Engineer: How does a small protein grip a surface where acidic side chains, which favor water, sit among hydrophobic ones, which favor burial? That is the problem at this site on serine/threonine-protein phosphatase 1 from Sphingomonadales.

The target sequence: MLGLSRNRVKTAQTAAGERVYAIGDVHGCHALLRRLIEMIVEDCERGPRDFDHMRIIFLGDLIDRGPSSGACLQLVHDLVAESGSELILGNHEDMMLESIRGNPAAQRAWLANGGDATLYSYGVSPPSSGEDSFDFADRLARAVPEHIVGLLETAATQASSGDYLFVHAGVRPGVPLKQQDPLDLYSIREEFTHSADWHGAMVVHGHSMVDDVEVYPNRIACDTGAYRTGKLSCICVQDRDLYALTT

The starting design, a 68-residue minibinder: MIAGNNNGRPLTPEDWETVRLYIRLFFPMLMGAQRRAARRGEPMSEIDQARLRQMLALIEELLRNRPP

Predicted complex (target, then binder):
Amino acid sequence: MLGLSRNRVKTAQTAAGERVYAIGDVHGCHALLRRLIEMIVEDCERGPRDFDHMRIIFLGDLIDRGPSSGACLQLVHDLVAESGSELILGNHEDMMLESIRGNPAAQRAWLANGGDATLYSYGVSPPSSGEDSFDFADRLARAVPEHIVGLLETAATQASSGDYLFVHAGVRPGVPLKQQDPLDLYSIREEFTHSADWHGAMVVHGHSMVDDVEVYPNRIACDTGAYRTGKLSCICVQDRDLYALTT
Amino acid sequence: MIAGNNNGRPLTPEDWETVRLYIRLFFPMLMGAQRRAARRGEPMSEIDQARLRQMLALIEELLRNRPP
């Protein structure tokens, strides 16, 4: 009986002629971010130039916890504007946007999740007891440059290349990729990471921390916890080849 | 950081390091775009042409103003 066991290892493949560097969670680690970008440049200078299109995709969570959220946002803004690099929205950027919009639940969630570090980087005091959410939002909006707000407002929730899908957090198993809820794309956790399902793509993601970049049959985990470990990582993919760069 | 983002202030040595980083990063991206356009017998997109012009201007300015 032939076909009892079939090797289902599909080596994921980028779109023809594309090389993609996908960068995991940064969380305010501006010095590590600059170093990783230098390593990407050095990698491009050393390796074969057998691609037609190079893409850098930031997988989100540029802010909070670490010391230099504002500098990270400015650097990524400049790369998006100047080079066509791509920013994927993380849950921390969503909380910041909703806080600027005056959403009191988002303000509480953001501050509970390290948003104070981002406030500090912009010279903004935390909300005082009893401060109206729109008054805090107004102080925040005056401190955060309009072009930074624009960067966050225009961030995508996903990107793709061939068999690869790039998202901040993951996808909901059993839901077609074209029907995914954006909230899941930037916030899902164990329901995604514990699934062995083939999602219809090789999912490259951050959000759920690992010690080193890990490649699974259905996903690649890129959040190496830079603000705790000093390790900021990206995955490089081109055709069927893949490897990681880590600071 | 340079032509579009310096807000008219003089560039510091740190700004020039950032410009060098952008030039080194932009170059492989723009060469890929140029190769794609050539393969199709088409000009580069207006966006990519603008990025190329900006990169060339930054390179020229860097060469004129090399820090010690």

Analyst: Every structure and outcome here is computed, and none has been tested experimentally. Each trial modifies the running best, initially the starting design, which has no reliably predicted binding position.

Engineer: Is L25N, in the binder's first helix, worth making?

Analyst: Probably not; binding is predicted to fall. It trades a hydrophobic side chain for a small polar one, but neither version docks convincingly, so contacts cannot explain the drop.

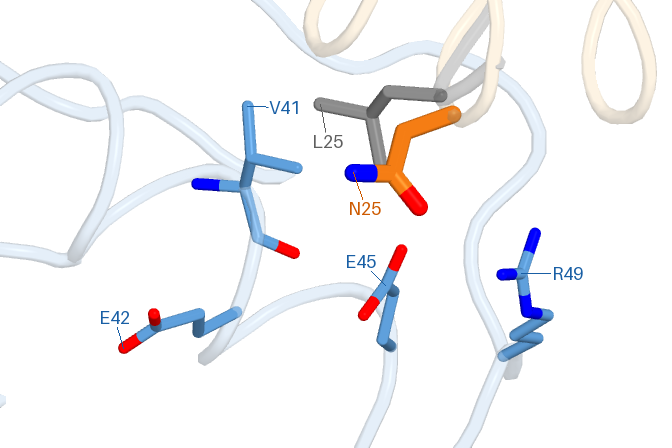
L25N near target Val41, Glu42, Glu45 and Arg49, with the old binder laid onto the new pose; close-ups show the old side chain gray, the new one orange and target residues blue. These views use one predicted model apiece and draw its polar contacts as dashes; the text follows the consensus of the predictions, so the two can differ.

Engineer: Which binds more tightly, the F26R+R39Y variant or the running best?

Analyst: The running best is predicted to. These first-helix substitutions swap an aromatic ring for a charge and a charge for a ring. The placement stays uncertain, and neither can be blamed individually.

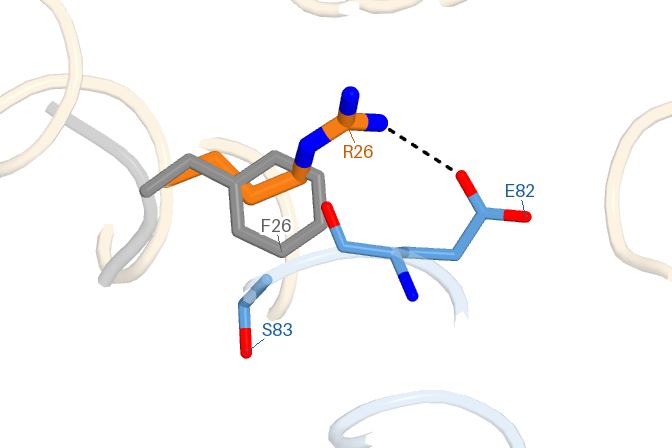
F26R with target Glu82 and Ser83.

Engineer: Is P28I+R39M expected to enhance or reduce affinity?

Analyst: It is expected to enhance it, and the pair becomes the running best. A credible pose emerges, with binder Ile28 resting against target Val41 and Cys44, and binder Met39 grazing target Asp52. Replacing proline may regularize the first helix while supplying a branched hydrophobic side chain, though the two substitutions are not tested separately.

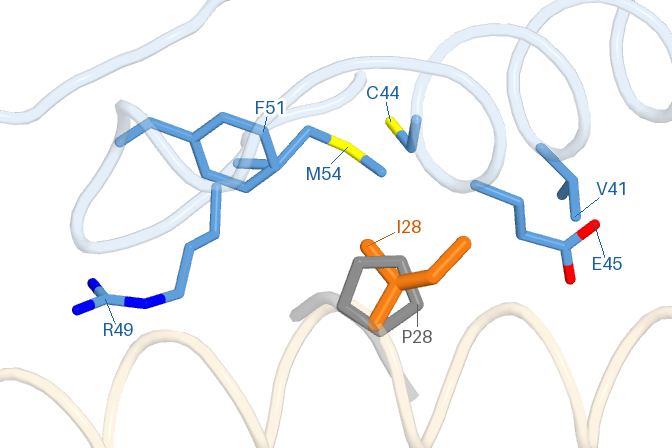
P28I with target Val41, Cys44, Glu45, Arg49, Phe51 and Met54.

Engineer: How does L63K alter recognition of the target?

Analyst: Predicted recognition is essentially unchanged, so the running best stays. Neither leucine nor lysine keeps a lasting target contact from this second-helix position. Elsewhere, binder Ile2 settles against target Glu82, to no evident benefit.

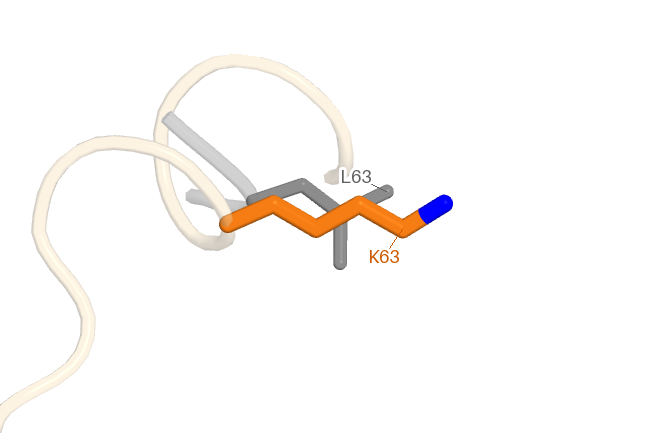
L63K, with no target residue close enough to draw.

Engineer: Is binding worse or better with R24H?

Analyst: Worse, in the model. Binder Arg24, in the first helix, lies against target Val41 and forms a salt bridge with target Glu45. Histidine is shorter and mostly uncharged, so it probably cannot do both jobs, and the pose becomes unreliable.

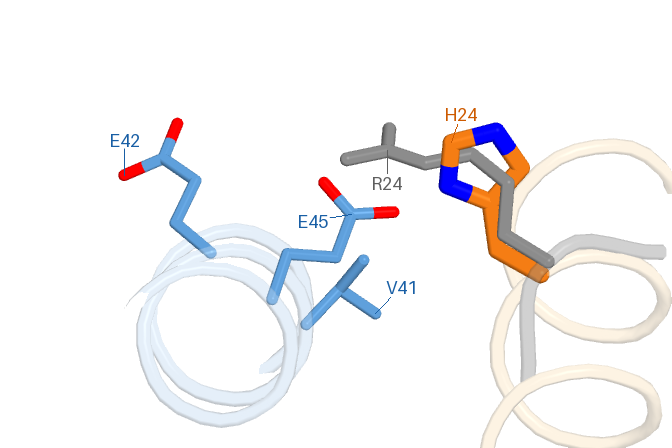
R24H with target Val41, Glu42 and Glu45.

Engineer: Is binding impaired by R35L?

Analyst: No, it is predicted to be preserved, though without a gain to carry forward. Binder Arg35, also in the first helix, hydrogen-bonds to the backbone of target Phe51 but sits near the like charge of target Arg49. Leucine only brushes that phenylalanine. Losing a bond and relieving a repulsion may roughly cancel.

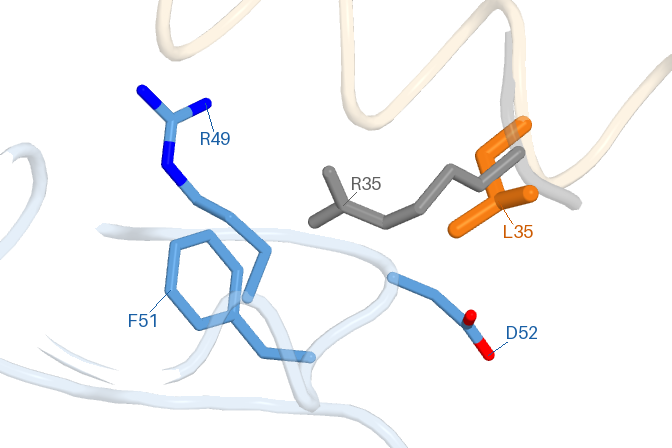
R35L with target Arg49, Phe51 and Asp52.

Engineer: Would M1N be worthwhile?

Analyst: Not for binding; no change is expected, and it is left out. At the tip of the binder's opening loop, methionine and asparagine alike make only glancing contact with target Asp78.

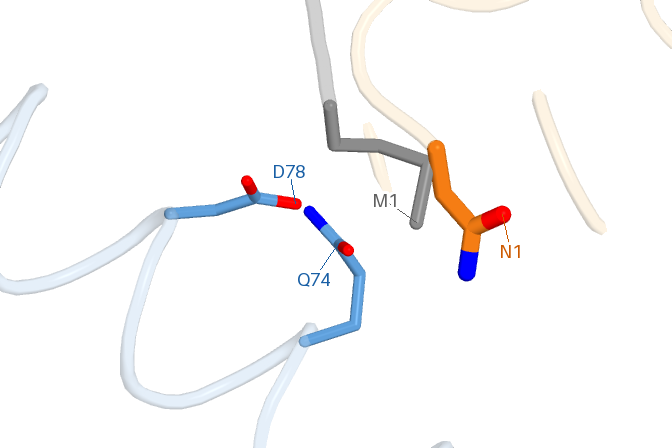
M1N with target Gln74 and Asp78.

Engineer: Compare R24L with the running best. Which holds the target more tightly?

Analyst: The running best, by a wide predicted margin. Leucine could in principle cover target Val41, but it cannot replace arginine's salt bridge to target Glu45, and no dependable pose remains. Hydrophobicity alone seems insufficient here.

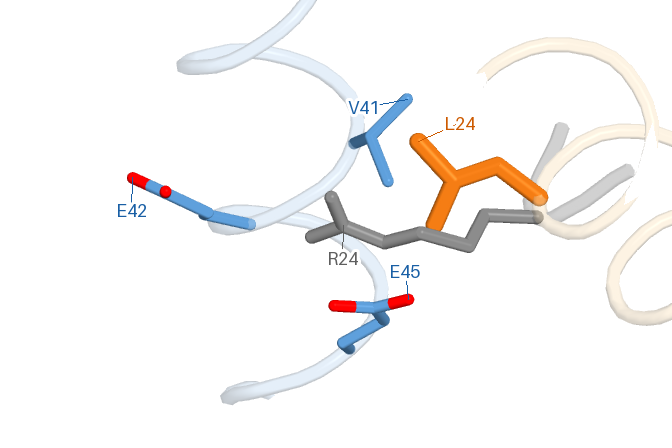
R24L laid onto the earlier design's pose, with target Val41, Glu42 and Glu45.

Engineer: Should I28R+G32Q raise or lower affinity?

Analyst: It is expected to lower it sharply, and the binder loses its defined placement. Arginine puts a charge where binder Ile28 meets target Val41 and Cys44. Glutamine adds bulk where binder Gly32, a turn along the helix, skims target Asp52 and His53. Either could be responsible.

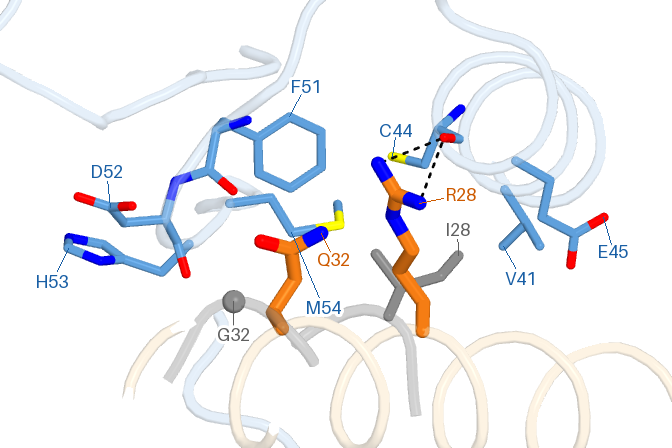
I28R+G32Q with target Val41, Cys44, Glu45, Phe51, Asp52, His53 and Met54.

Engineer: What does E14S do to recognition?

Analyst: It leaves predicted recognition about the same and is not kept. Binder Glu14, early in the first helix, lightly touches target His30 and Arg34, while serine hydrogen-bonds to that arginine. An added hydrogen bond need not pay, perhaps because water serves such groups equally well.

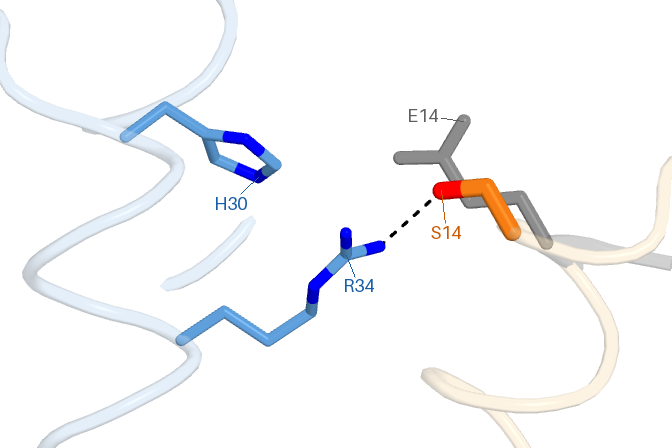
E14S with target His30 and Arg34.

Engineer: Is binding better or worse with L25H+R51H?

Analyst: Far worse, by prediction, with no trustworthy pose. Binder Leu25 nestles against target Val41 and Ile56, whereas binder Arg51, in the second helix, only just reaches target Glu82. A polar ring at the hydrophobic contact is the likelier culprit, but the pair does not establish that.

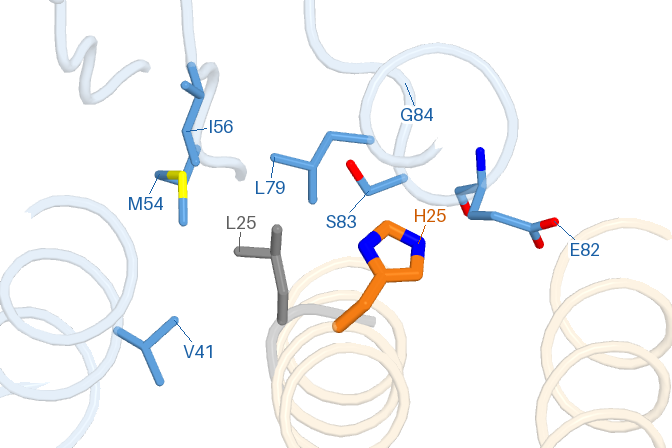
L25H laid onto the earlier design's pose, with target Val41, Met54, Ile56 and Leu79.

Engineer: Does R24M impair binding?

Analyst: Yes, the predicted loss is large, and the docking again becomes uncertain. Methionine is long and flexible like arginine, suitable for lying along target Val41, but offers target Glu45 no charge. With histidine and leucine also falling short, the salt bridge looks important.

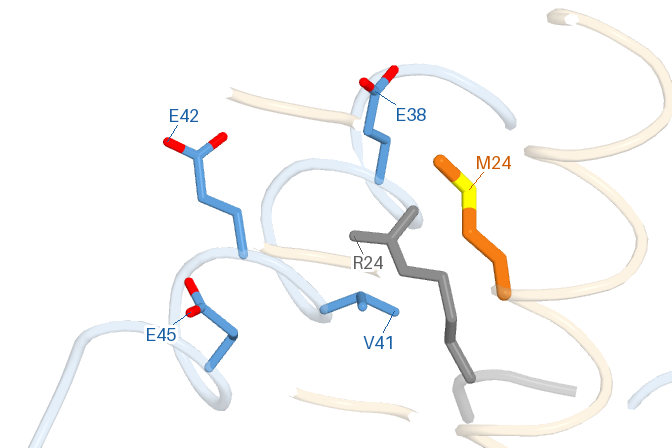
R24M with target Glu38, Val41, Glu42 and Glu45.

Engineer: Is Y22F+L25R worth it?

Analyst: Probably not; binding is predicted to fall steeply, leaving no convincing pose. Binder Tyr22, in the first helix, packs against target Leu75, Asp78 and Leu79 and hydrogen-bonds to the aspartate. Phenylalanine lacks the hydroxyl for that bond, while arginine at binder position 25 brings charge to target Val41 and Ile56. This trial cannot separate the two effects.

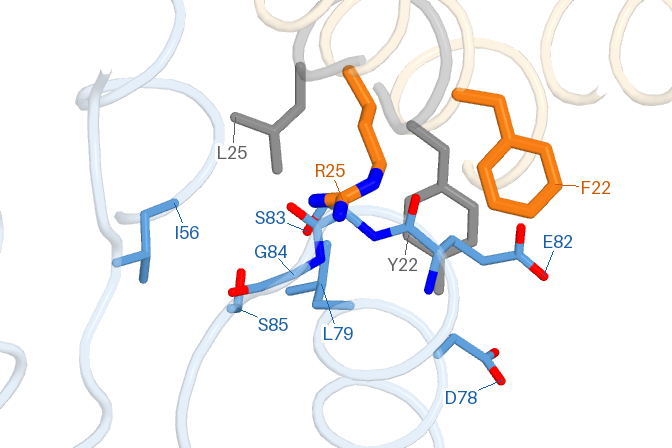
L25R+Y22F laid onto the earlier design's pose, with target Ile56, Asp78, Leu79 and Glu82.

Engineer: Which is the tighter binder, the L58H variant or the running best?

Analyst: The variant is predicted to be, and it becomes the running best. Binder Leu58, in the second helix, has no persistent target contact, but histidine lies against target Asp78 and Glu82, where a polar ring plausibly fits better. Binder Met55 also meets Glu82.

There are apparent costs. Binder Tyr22, Leu25 and Met29 lose their packing on target Leu75, Ile56 and Met54, respectively, and binder Glu17 approaches the like charge of target Glu38.

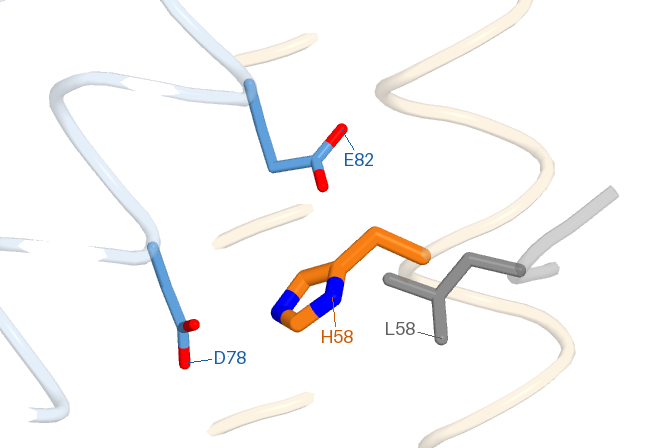
L58H with target Asp78 and Glu82, the old binder laid onto the new pose.

Engineer: Is Y22F alone expected to enhance or reduce affinity?

Analyst: It is expected to enhance it, and it is carried forward. By now binder Tyr22 only skims target Leu75, Asp78 and Leu79, while phenylalanine packs against all three, perhaps because the ring sits closer without its hydroxyl. Binder Gln54 gains hydrogen bonds to target Glu82 and the Ala81 backbone, and binder Arg35 to the target's Phe51 backbone, although binder Leu21 leaves target Val41. This points toward L25R as the problem in the earlier pair, with the caveat that the background has changed.

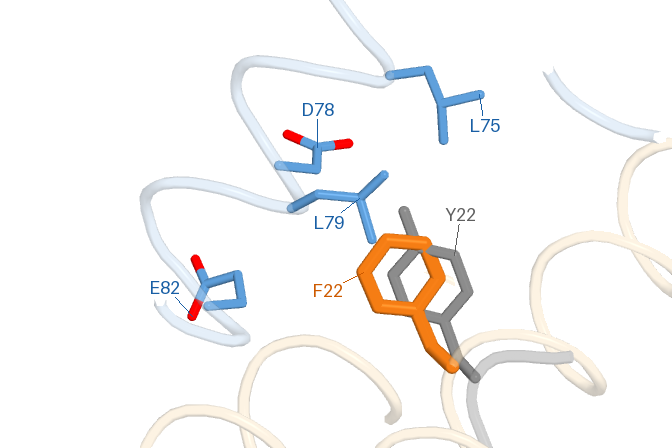
Y22F with target Leu75, Asp78, Leu79 and Glu82.

Engineer: How does I28R+H58I alter recognition?

Analyst: Predicted recognition worsens greatly, and the pose is no longer credible. The pair replaces the binder's hydrophobic contact with target Val41 and Cys44, and its polar contact with target Asp78 and Glu82. Both variants containing I28R fare very poorly, which suggests charge is unwelcome there, though neither isolates it.

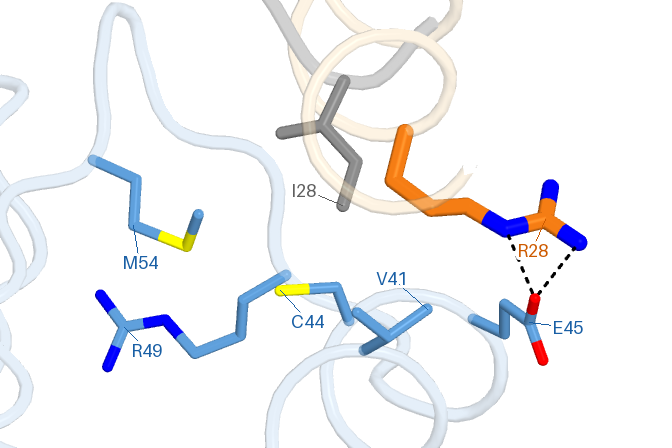
I28R with target Val41, Cys44, Glu45, Arg49 and Met54.

Engineer: Is binding worse or better with T18Y+M31R?

Analyst: Better, in the model, so both first-helix substitutions are kept. Binder Thr18 hydrogen-bonds to target Arg34; tyrosine instead packs against Arg34 and Leu75 and hydrogen-bonds to Asp78, using both ring and hydroxyl. Binder Met31 rests on target Arg49, whereas arginine hydrogen-bonds to the backbone of target Cys44.

Binder Ile28 also reaches target Phe51, and binder Arg35 trades a bond to the target's Arg49 backbone for a salt bridge with Asp50. Binder Leu21 and Phe22 lose packing on target Glu38 and Leu75, respectively. The credit belongs to the pair.

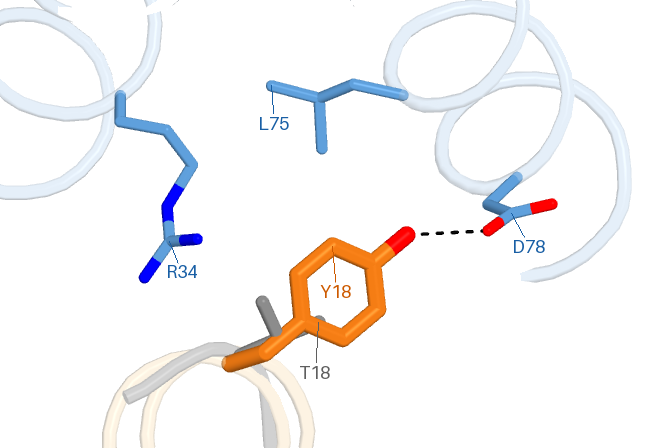
T18Y with target Arg34, Leu75 and Asp78.

Engineer: Which design is best overall?

Analyst: The one combining T18Y+Y22F+P28I+M31R+R39M+L58H. It has a confidently modelled interface and is predicted to bind far better than the start.

Its sequence: MIAGNNNGRPLTPEDWEYVRLFIRLFFIMLRGAQRRAAMRGEPMSEIDQARLRQMLAHIEELLRNRPP

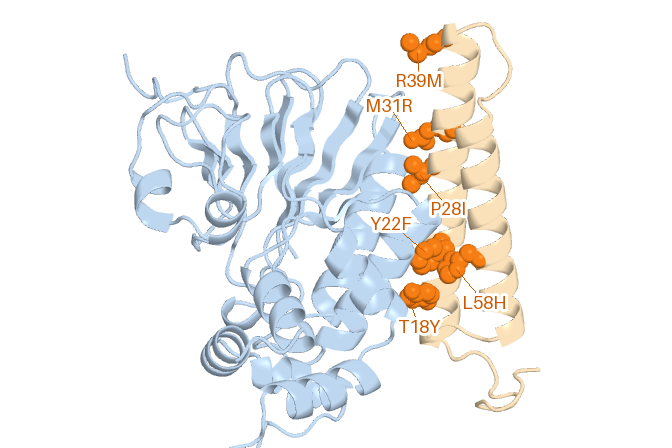
The final complex, with the target pale blue, the binder pale orange and side chains that differ from the start as orange spheres.

Engineer: So what does this target want from a binder?

Analyst: The predictions favor a hydrophobic stripe along the first helix. Binder Leu21 covers target Ile37, Phe22 meets target Asp78 and Leu79, and Leu25 and Ile28 share target Val41, with Ile28 extending to Cys44 and Phe51.

Around that stripe, they favor polar groups matched to the target's. Binder Arg24, paired with target Glu45, has the strongest support. Binder Tyr18 spans target Arg34, Leu75 and Asp78, and in the second helix Gln54, Met55 and His58 gather around target Glu82. Binder Arg31, Arg35 and Arg36 add bonds from target Cys44 to His53, although Arg35 appears replaceable in an earlier design.

They argue against removing the charge at binder position 24 and, less conclusively, against polar or charged side chains at 25 and 28 or proline at 28. The substitutions tried at binder positions 1, 14 and 63 make little predicted difference.